Mutating a nanobody against a Burkholderia PAAR domain protein

A phenylalanine on a strand, with a valine and a leucine nearby, is the most distinctive residue of this site on the target, a PAAR domain-containing protein from Burkholderia. The binder is a nanobody, and every structure and change in binding here comes from prediction, not measurement.

Target sequence: MSRKFILKGDTTDHGGVVLDGIANSSFDGRELAYLGAPVFCAACKTQGVIVSDGGERTMTVMGKVVALEHDLCQCLCTPQPKLIPSQGTGTISR

Starting nanobody: QVQLQESGGGLVQAGGSLRLSCTTSGFTSNMLTMSWFRQAPGEEREFVGAIALLNGRTDYADSVKGRFTISRDNAKNTFYLQMNSLKTEDTAVYYCAAVNENPRNRLTVDEYWGQGTQVTVSS

Structure prediction before any mutation:
Amino acid sequence: MSRKFILKGDTTDHGGVVLDGIANSSFDGRELAYLGAPVFCAACKTQGVIVSDGGERTMTVMGKVVALEHDLCQCLCTPQPKLIPSQGTGTISR
Amino acid sequence: QVQLQESGGGLVQAGGSLRLSCTTSGFTSNMLTMSWFRQAPGEEREFVGAIALLNGRTDYADSVKGRFTISRDNAKNTFYLQMNSLKTEDTAVYYCAAVNENPRNRLTVDEYWGQGTQVTVSS
Repeated sequence: MSRKFILKGDTTDHGGVVLDGIANSSFDGRELAYLGAPVFCAACKTQGVIVSDGGERTMTVMGKVVALEHDLCQCLCTPQPKLIPSQGTGTISR
Repeated sequence: QVQLQESGGGLVQAGGSLRLSCTTSGFTSNMLTMSWFRQAPGEEREFVGAIALLNGRTDYADSVKGRFTISRDNAKNTFYLQMNSLKTEDTAVYYCAAVNENPRNRLTVDEYWGQGTQVTVSS
């Protein structure tokens, strides 16, 4: 089962936005997001971080674990918002 | 100079529909998301839904899923909240809010809010 990468600028299902990505990484012209990356959550007005949804992780880039679809924003929201991938449009090789 | 202006609020009976508008102007950085929030008297501001500017994806609070729809016009300066099957608990001041890139600090955002428009749903 494949899971889509999360990118800098992707959103949560609570109006949040991923603020950082891995330097020198790129997919669709945007940096890959990582576990621990900052996410601004407008719904609870806090800056949270990406945390794992509990699944196993084997993909790292430059020492950071790549964030995947359904990873969570650890903020003040309950339940924690889910990250929503924006890629899967266009024709870049996959 | 950045402005968000809500309009379209009013009084409507339960089961009815209402369309809110959010007109934006004066932005000098890229908008990442536009969100709708609401606040009833004595309550904290509650997330209603959001649209991502990159790909048009919309997401909604569970309390409004299937009843509310966010859309954007082709001119890209006005956003809409279509509210159907309204309930008395939808009564609130509705706000639009934009989250934009912060060109001075990539780890933060600029957040802008409208003044709000009142929606009152009577039984």

Numbering is sequential along each chain and follows no antibody scheme. Each mutant is compared with the parent sequence, meaning the best design so far.

L54D replaces a CDR2 leucine that rests against target Arg30. The mutant ranks far worse and has no reliable pose. An acid might seem to suit an arginine, but the cost of stripping water from it, or repulsion from nearby target Asp10, may outweigh any attraction.

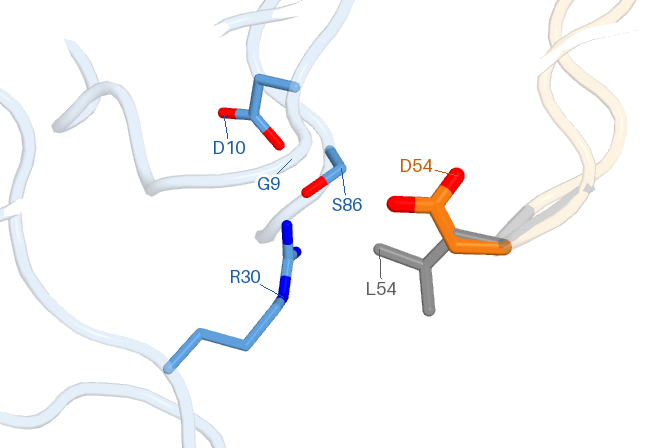
L54D overlaid on the parent's pose, with the old side chain gray, the new one orange, and target Gly9, Asp10, Arg30 and Ser86 blue. In every panel, a dashed line is a polar contact in that particular model; the text follows the consensus of the predictions, so the two can differ.

L107I rebranches a CDR3 leucine touching target Asp20. The ranking hardly moves. Isoleucine keeps that contact and adds target Pro38, apparently without much benefit, so leucine stays.

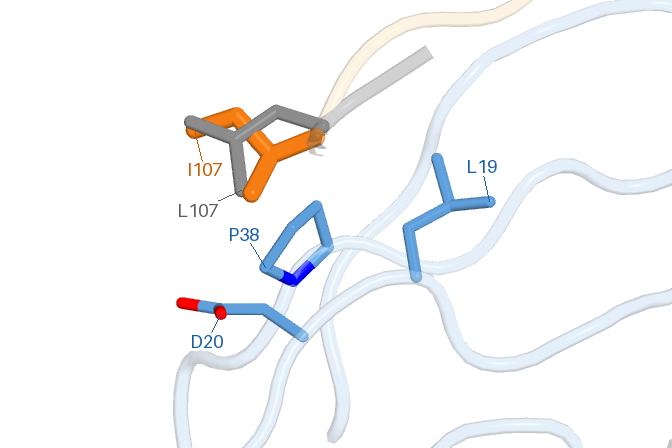
L107I with target Leu19, Asp20 and Pro38.

In CDR2, R57V shortens an arginine lying against target Ile84. It ranks far worse, and the complex cannot be modelled with confidence. Valine suits isoleucine chemically, but the position probably needs arginine's reach or its polar tip.

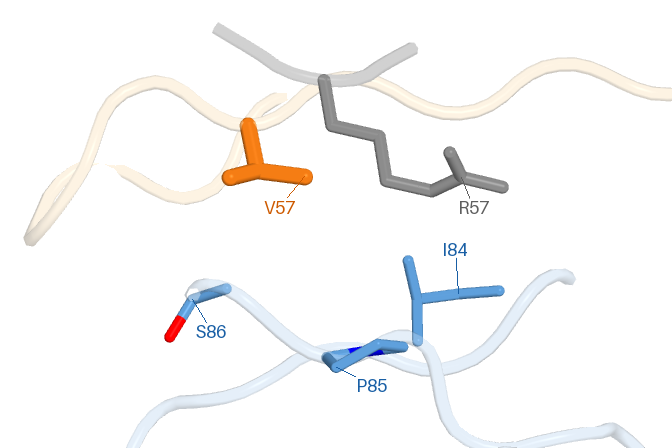
R57V with target Ile84, Pro85 and Ser86.

V109F enlarges a CDR3 valine that meets target Leu19 and Phe40. This ranks worse, with no dependable pose. The ring may be too large for the space between those residues.

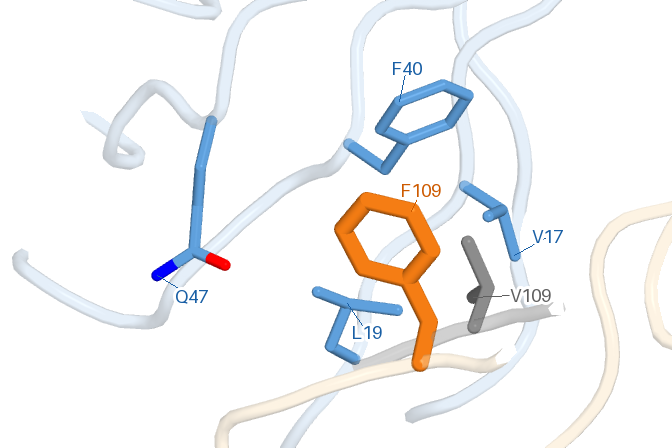
V109F with target Val17, Leu19, Phe40 and Gln47.

V109L adds just one carbon to the same valine beside target Leu19 and Phe40. The result ranks far worse, again without a trustworthy pose. Since leucine fares worse than the larger phenylalanine, shape probably matters as well as size, and valine branches closer to the backbone than either.

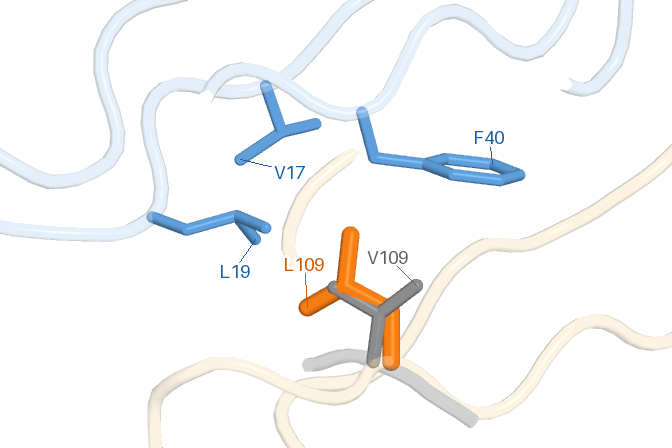
V109L with target Val17, Leu19 and Phe40.

In CDR1, L32W changes a leucine that contacts target Val17. The mutant ranks better and becomes the parent sequence. Tryptophan keeps Val17 and extends to target Gly9. Glycine leaves the backbone exposed, which likely gives a flat ring somewhere to lie.

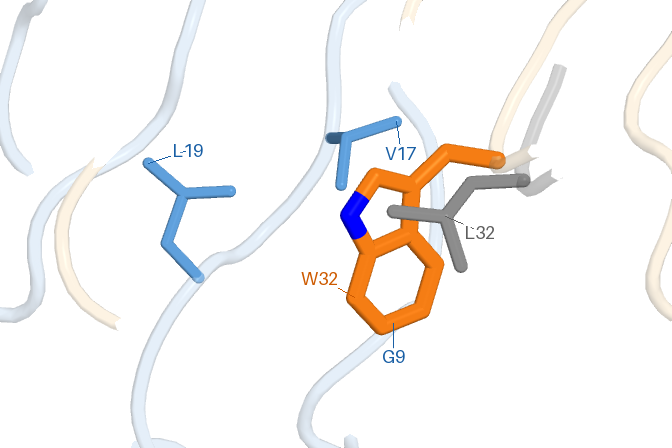
L32W with target Gly9, Val17 and Leu19.

E111M swaps out a CDR3 glutamate sitting against target Phe40. It ranks better and is carried forward with Trp32. Methionine still touches Phe40, and a flexible, nonpolar chain plausibly suits the ring better than a carboxylate. Elsewhere, binder Leu107 gains target Pro38, and binder Arg45 no longer sits close to the similarly charged target Lys45.

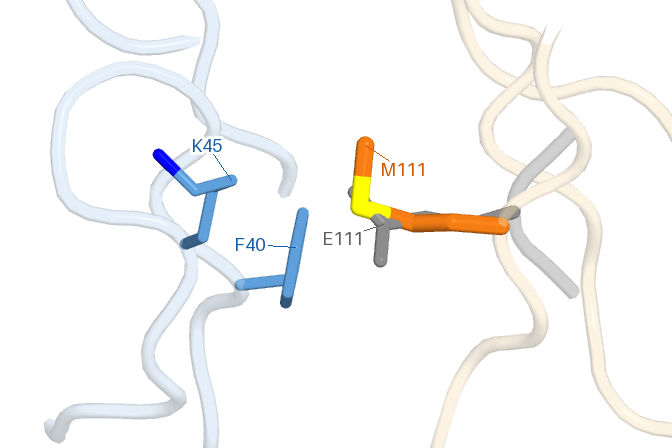
E111M with target Phe40 and Lys45.

V109L comes up on this updated parent sequence, where the valine still touches target Leu19 and Phe40. It again ranks far worse and lacks a reliable pose, suggesting that the other mutations have not relaxed the fit here.

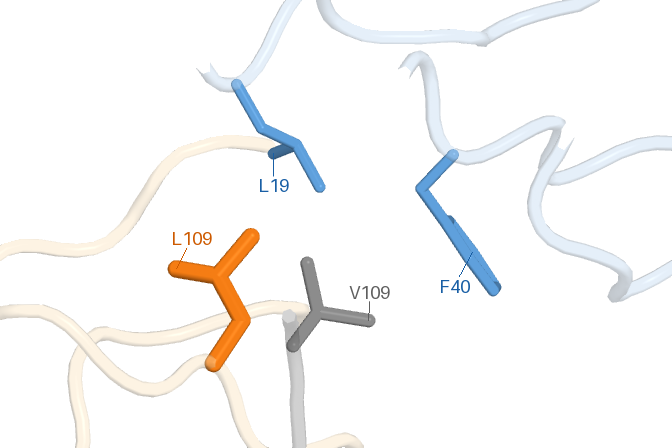
V109L overlaid on the parent's pose, with target Leu19 and Phe40.

D59L removes a CDR2 aspartate that lies against target Asp13. Although this eliminates a pairing of acids, it ranks far worse. Leucine still touches Asp13, but in the binder's framework Phe37 loses target Lys45 and Phe47 loses target Ala42. The aspartate may therefore help set how the framework sits on the target.

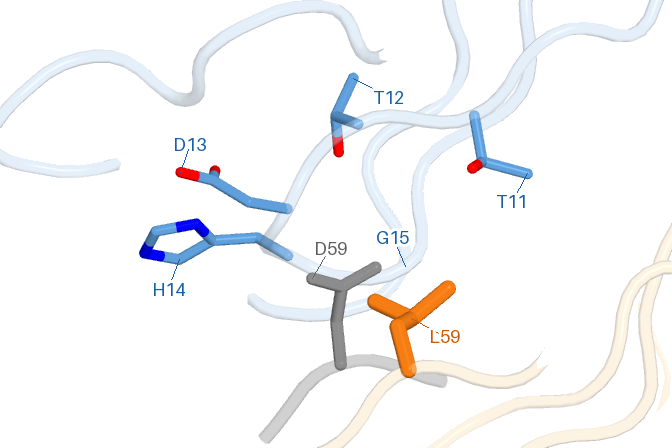
D59L with target Thr11 through Gly15.

W32I replaces the tryptophan, which now spans target Gly9, Val17 and Leu19. The mutant ranks worse. Isoleucine holds only Val17, and contacts shift elsewhere: binder Leu107 loses target Pro38, for example, and binder Arg45 returns toward target Lys45. Hydrophobicity alone seems no substitute for the ring's breadth.

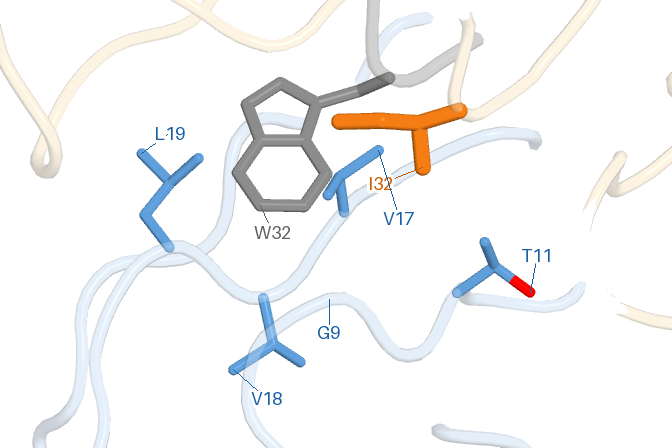
W32I with target Gly9, Val17 and Leu19.

L107T alters a leucine that touches target Asp20 and Pro38 and hydrogen bonds through its backbone to target Gln47. It ranks about level and is not kept. Threonine preserves all these interactions, and a bond made by the backbone may explain why the side chain can vary.

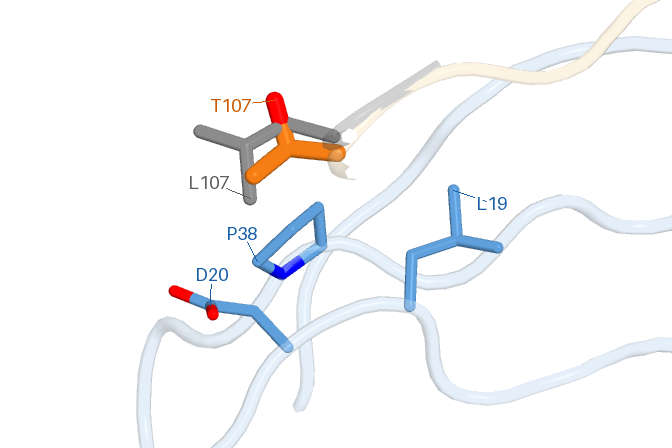
L107T with target Leu19, Asp20 and Pro38.

W32D puts aspartate where tryptophan covers target Gly9, Val17 and Leu19. This one ranks far worse, with no convincing pose. It probably gives up the nonpolar contact that even isoleucine retained, while bringing a charge onto a greasy surface.

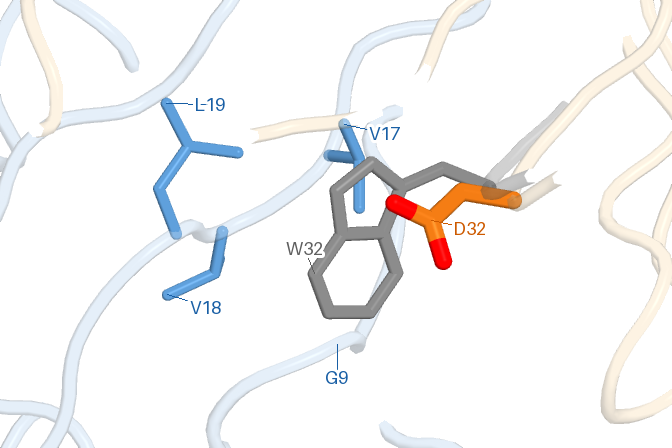
W32D overlaid on the parent's pose, with target Gly9, Val17, Val18 and Leu19.

T33L changes a CDR1 threonine that only grazes target Gly15. The mutant ranks better, so Leu33 joins Trp32 and Met111 in the parent sequence. Leucine reaches target Val17, likely extending the nonpolar patch beside the tryptophan. Binder Arg57 also gains a hydrogen bond to the backbone of target Thr12.

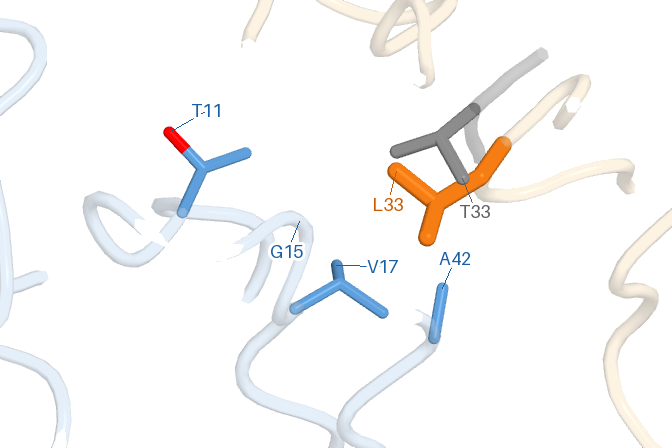
T33L with target Thr11, Gly15, Val17 and Ala42.

A52P replaces a CDR2 alanine that just brushes target Thr11. It ranks worse. Proline makes fuller contact with Thr11, so the contacts do not explain the drop, though its rigid ring may strain the backbone.

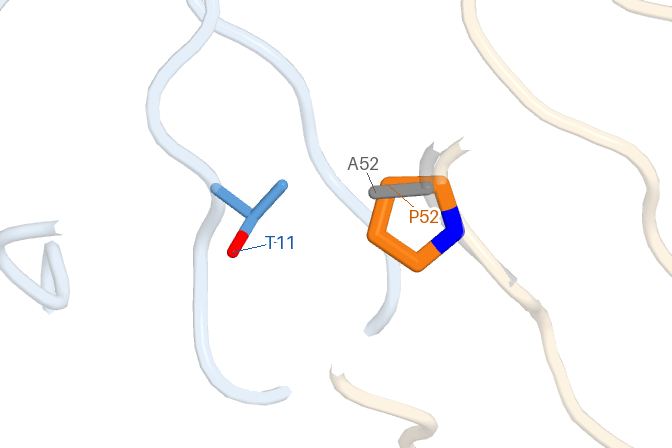
A52P with target Thr11.

T108Y enlarges a CDR3 threonine in faint contact with target Leu19 and Gln47. The ranking is essentially unchanged, and threonine stays. Tyrosine settles against Gln47, but covering a flexible polar side chain may be worth little.

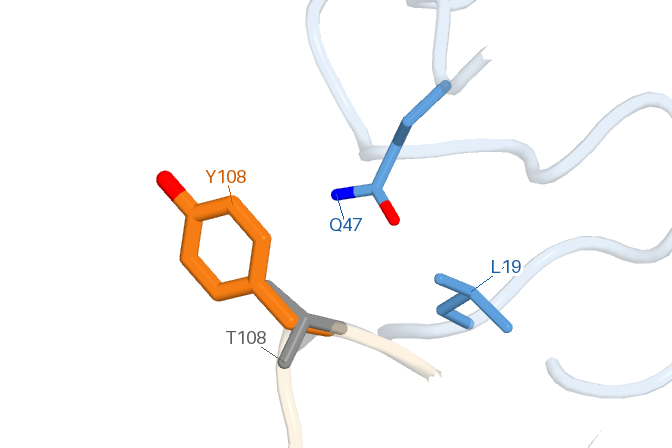
T108Y with target Leu19 and Gln47.

V99I adds a carbon to a CDR3 valine on target Phe40. It ranks about the same and is not adopted. Isoleucine touches the same ring, so there seems to be room for it but nothing new to reach.

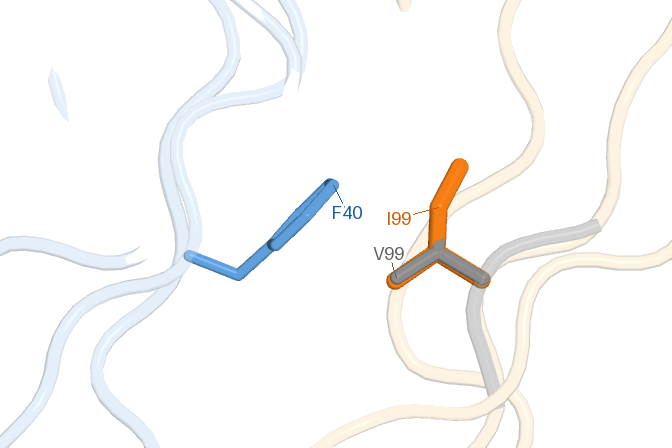
V99I with target Phe40.

L54G deletes the side chain that now meets target Gly9 and Arg30. The mutant ranks about even with the parent sequence, which stands. Glycine makes no lasting target contact, so leucine's packing looks dispensable. The L54D result therefore probably reflects adding aspartate more than losing leucine.

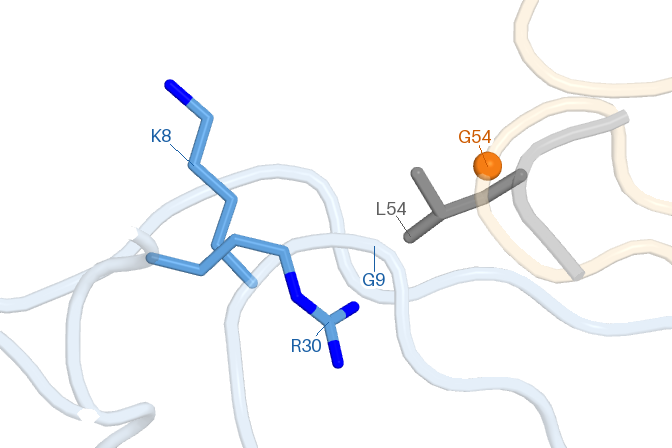
L54G with target Lys8, Gly9 and Arg30.

R106L replaces a CDR3 arginine near the positive target Lys8. In the starting model it also formed salt bridges with target Asp20 and Glu31, which are absent in this parent. The ranking holds steady, and arginine stays. Leucine only skims target Leu19, and the repulsion it removes was presumably mild.

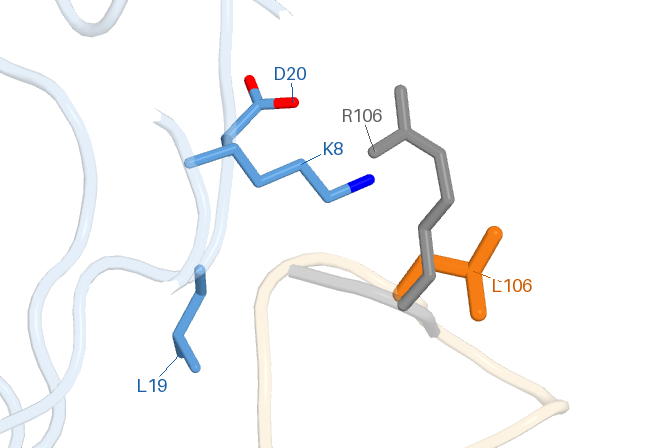
R106L with target Lys8, Leu19 and Asp20.

The best design overall is L32W + T33L + E111M. It ranks far better than the starting nanobody, and its interface is predicted with confidence.

Final nanobody: QVQLQESGGGLVQAGGSLRLSCTTSGFTSNMWLMSWFRQAPGEEREFVGAIALLNGRTDYADSVKGRFTISRDNAKNTFYLQMNSLKTEDTAVYYCAAVNENPRNRLTVDMYWGQGTQVTVSS

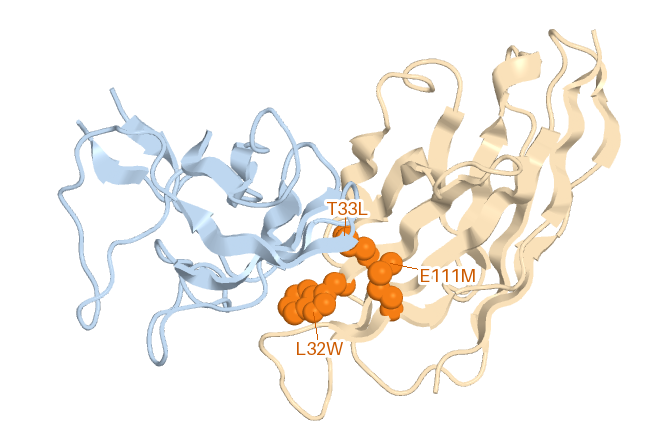
The final complex, with the target pale blue, the binder pale orange and the side chains changed from the start as orange spheres.

The predictions favor nonpolar cover over target Gly9, Val17, Leu19 and Phe40. On the binder, that means a broad aromatic at 32, leucine at 33, methionine over glutamate at 111, and a compact valine at 109, while 99 accepts valine or isoleucine. They also favor keeping Asp59 and Arg57, the latter lying on target Ile84 and hydrogen bonding to target Thr11 and Thr12. The binder's framework residues Phe37, Phe47 and Trp113 cover target Ala42, Ala43 and Lys45 in the model, although no mutant tests them.

Binder positions 54, 106, 107 and 108 tolerate some change without gain. The things to avoid, going by these predictions, are aspartate at 32 or 54, a larger side chain at 109, proline at 52, and trading the charged residues at 57 and 59 for aliphatic ones.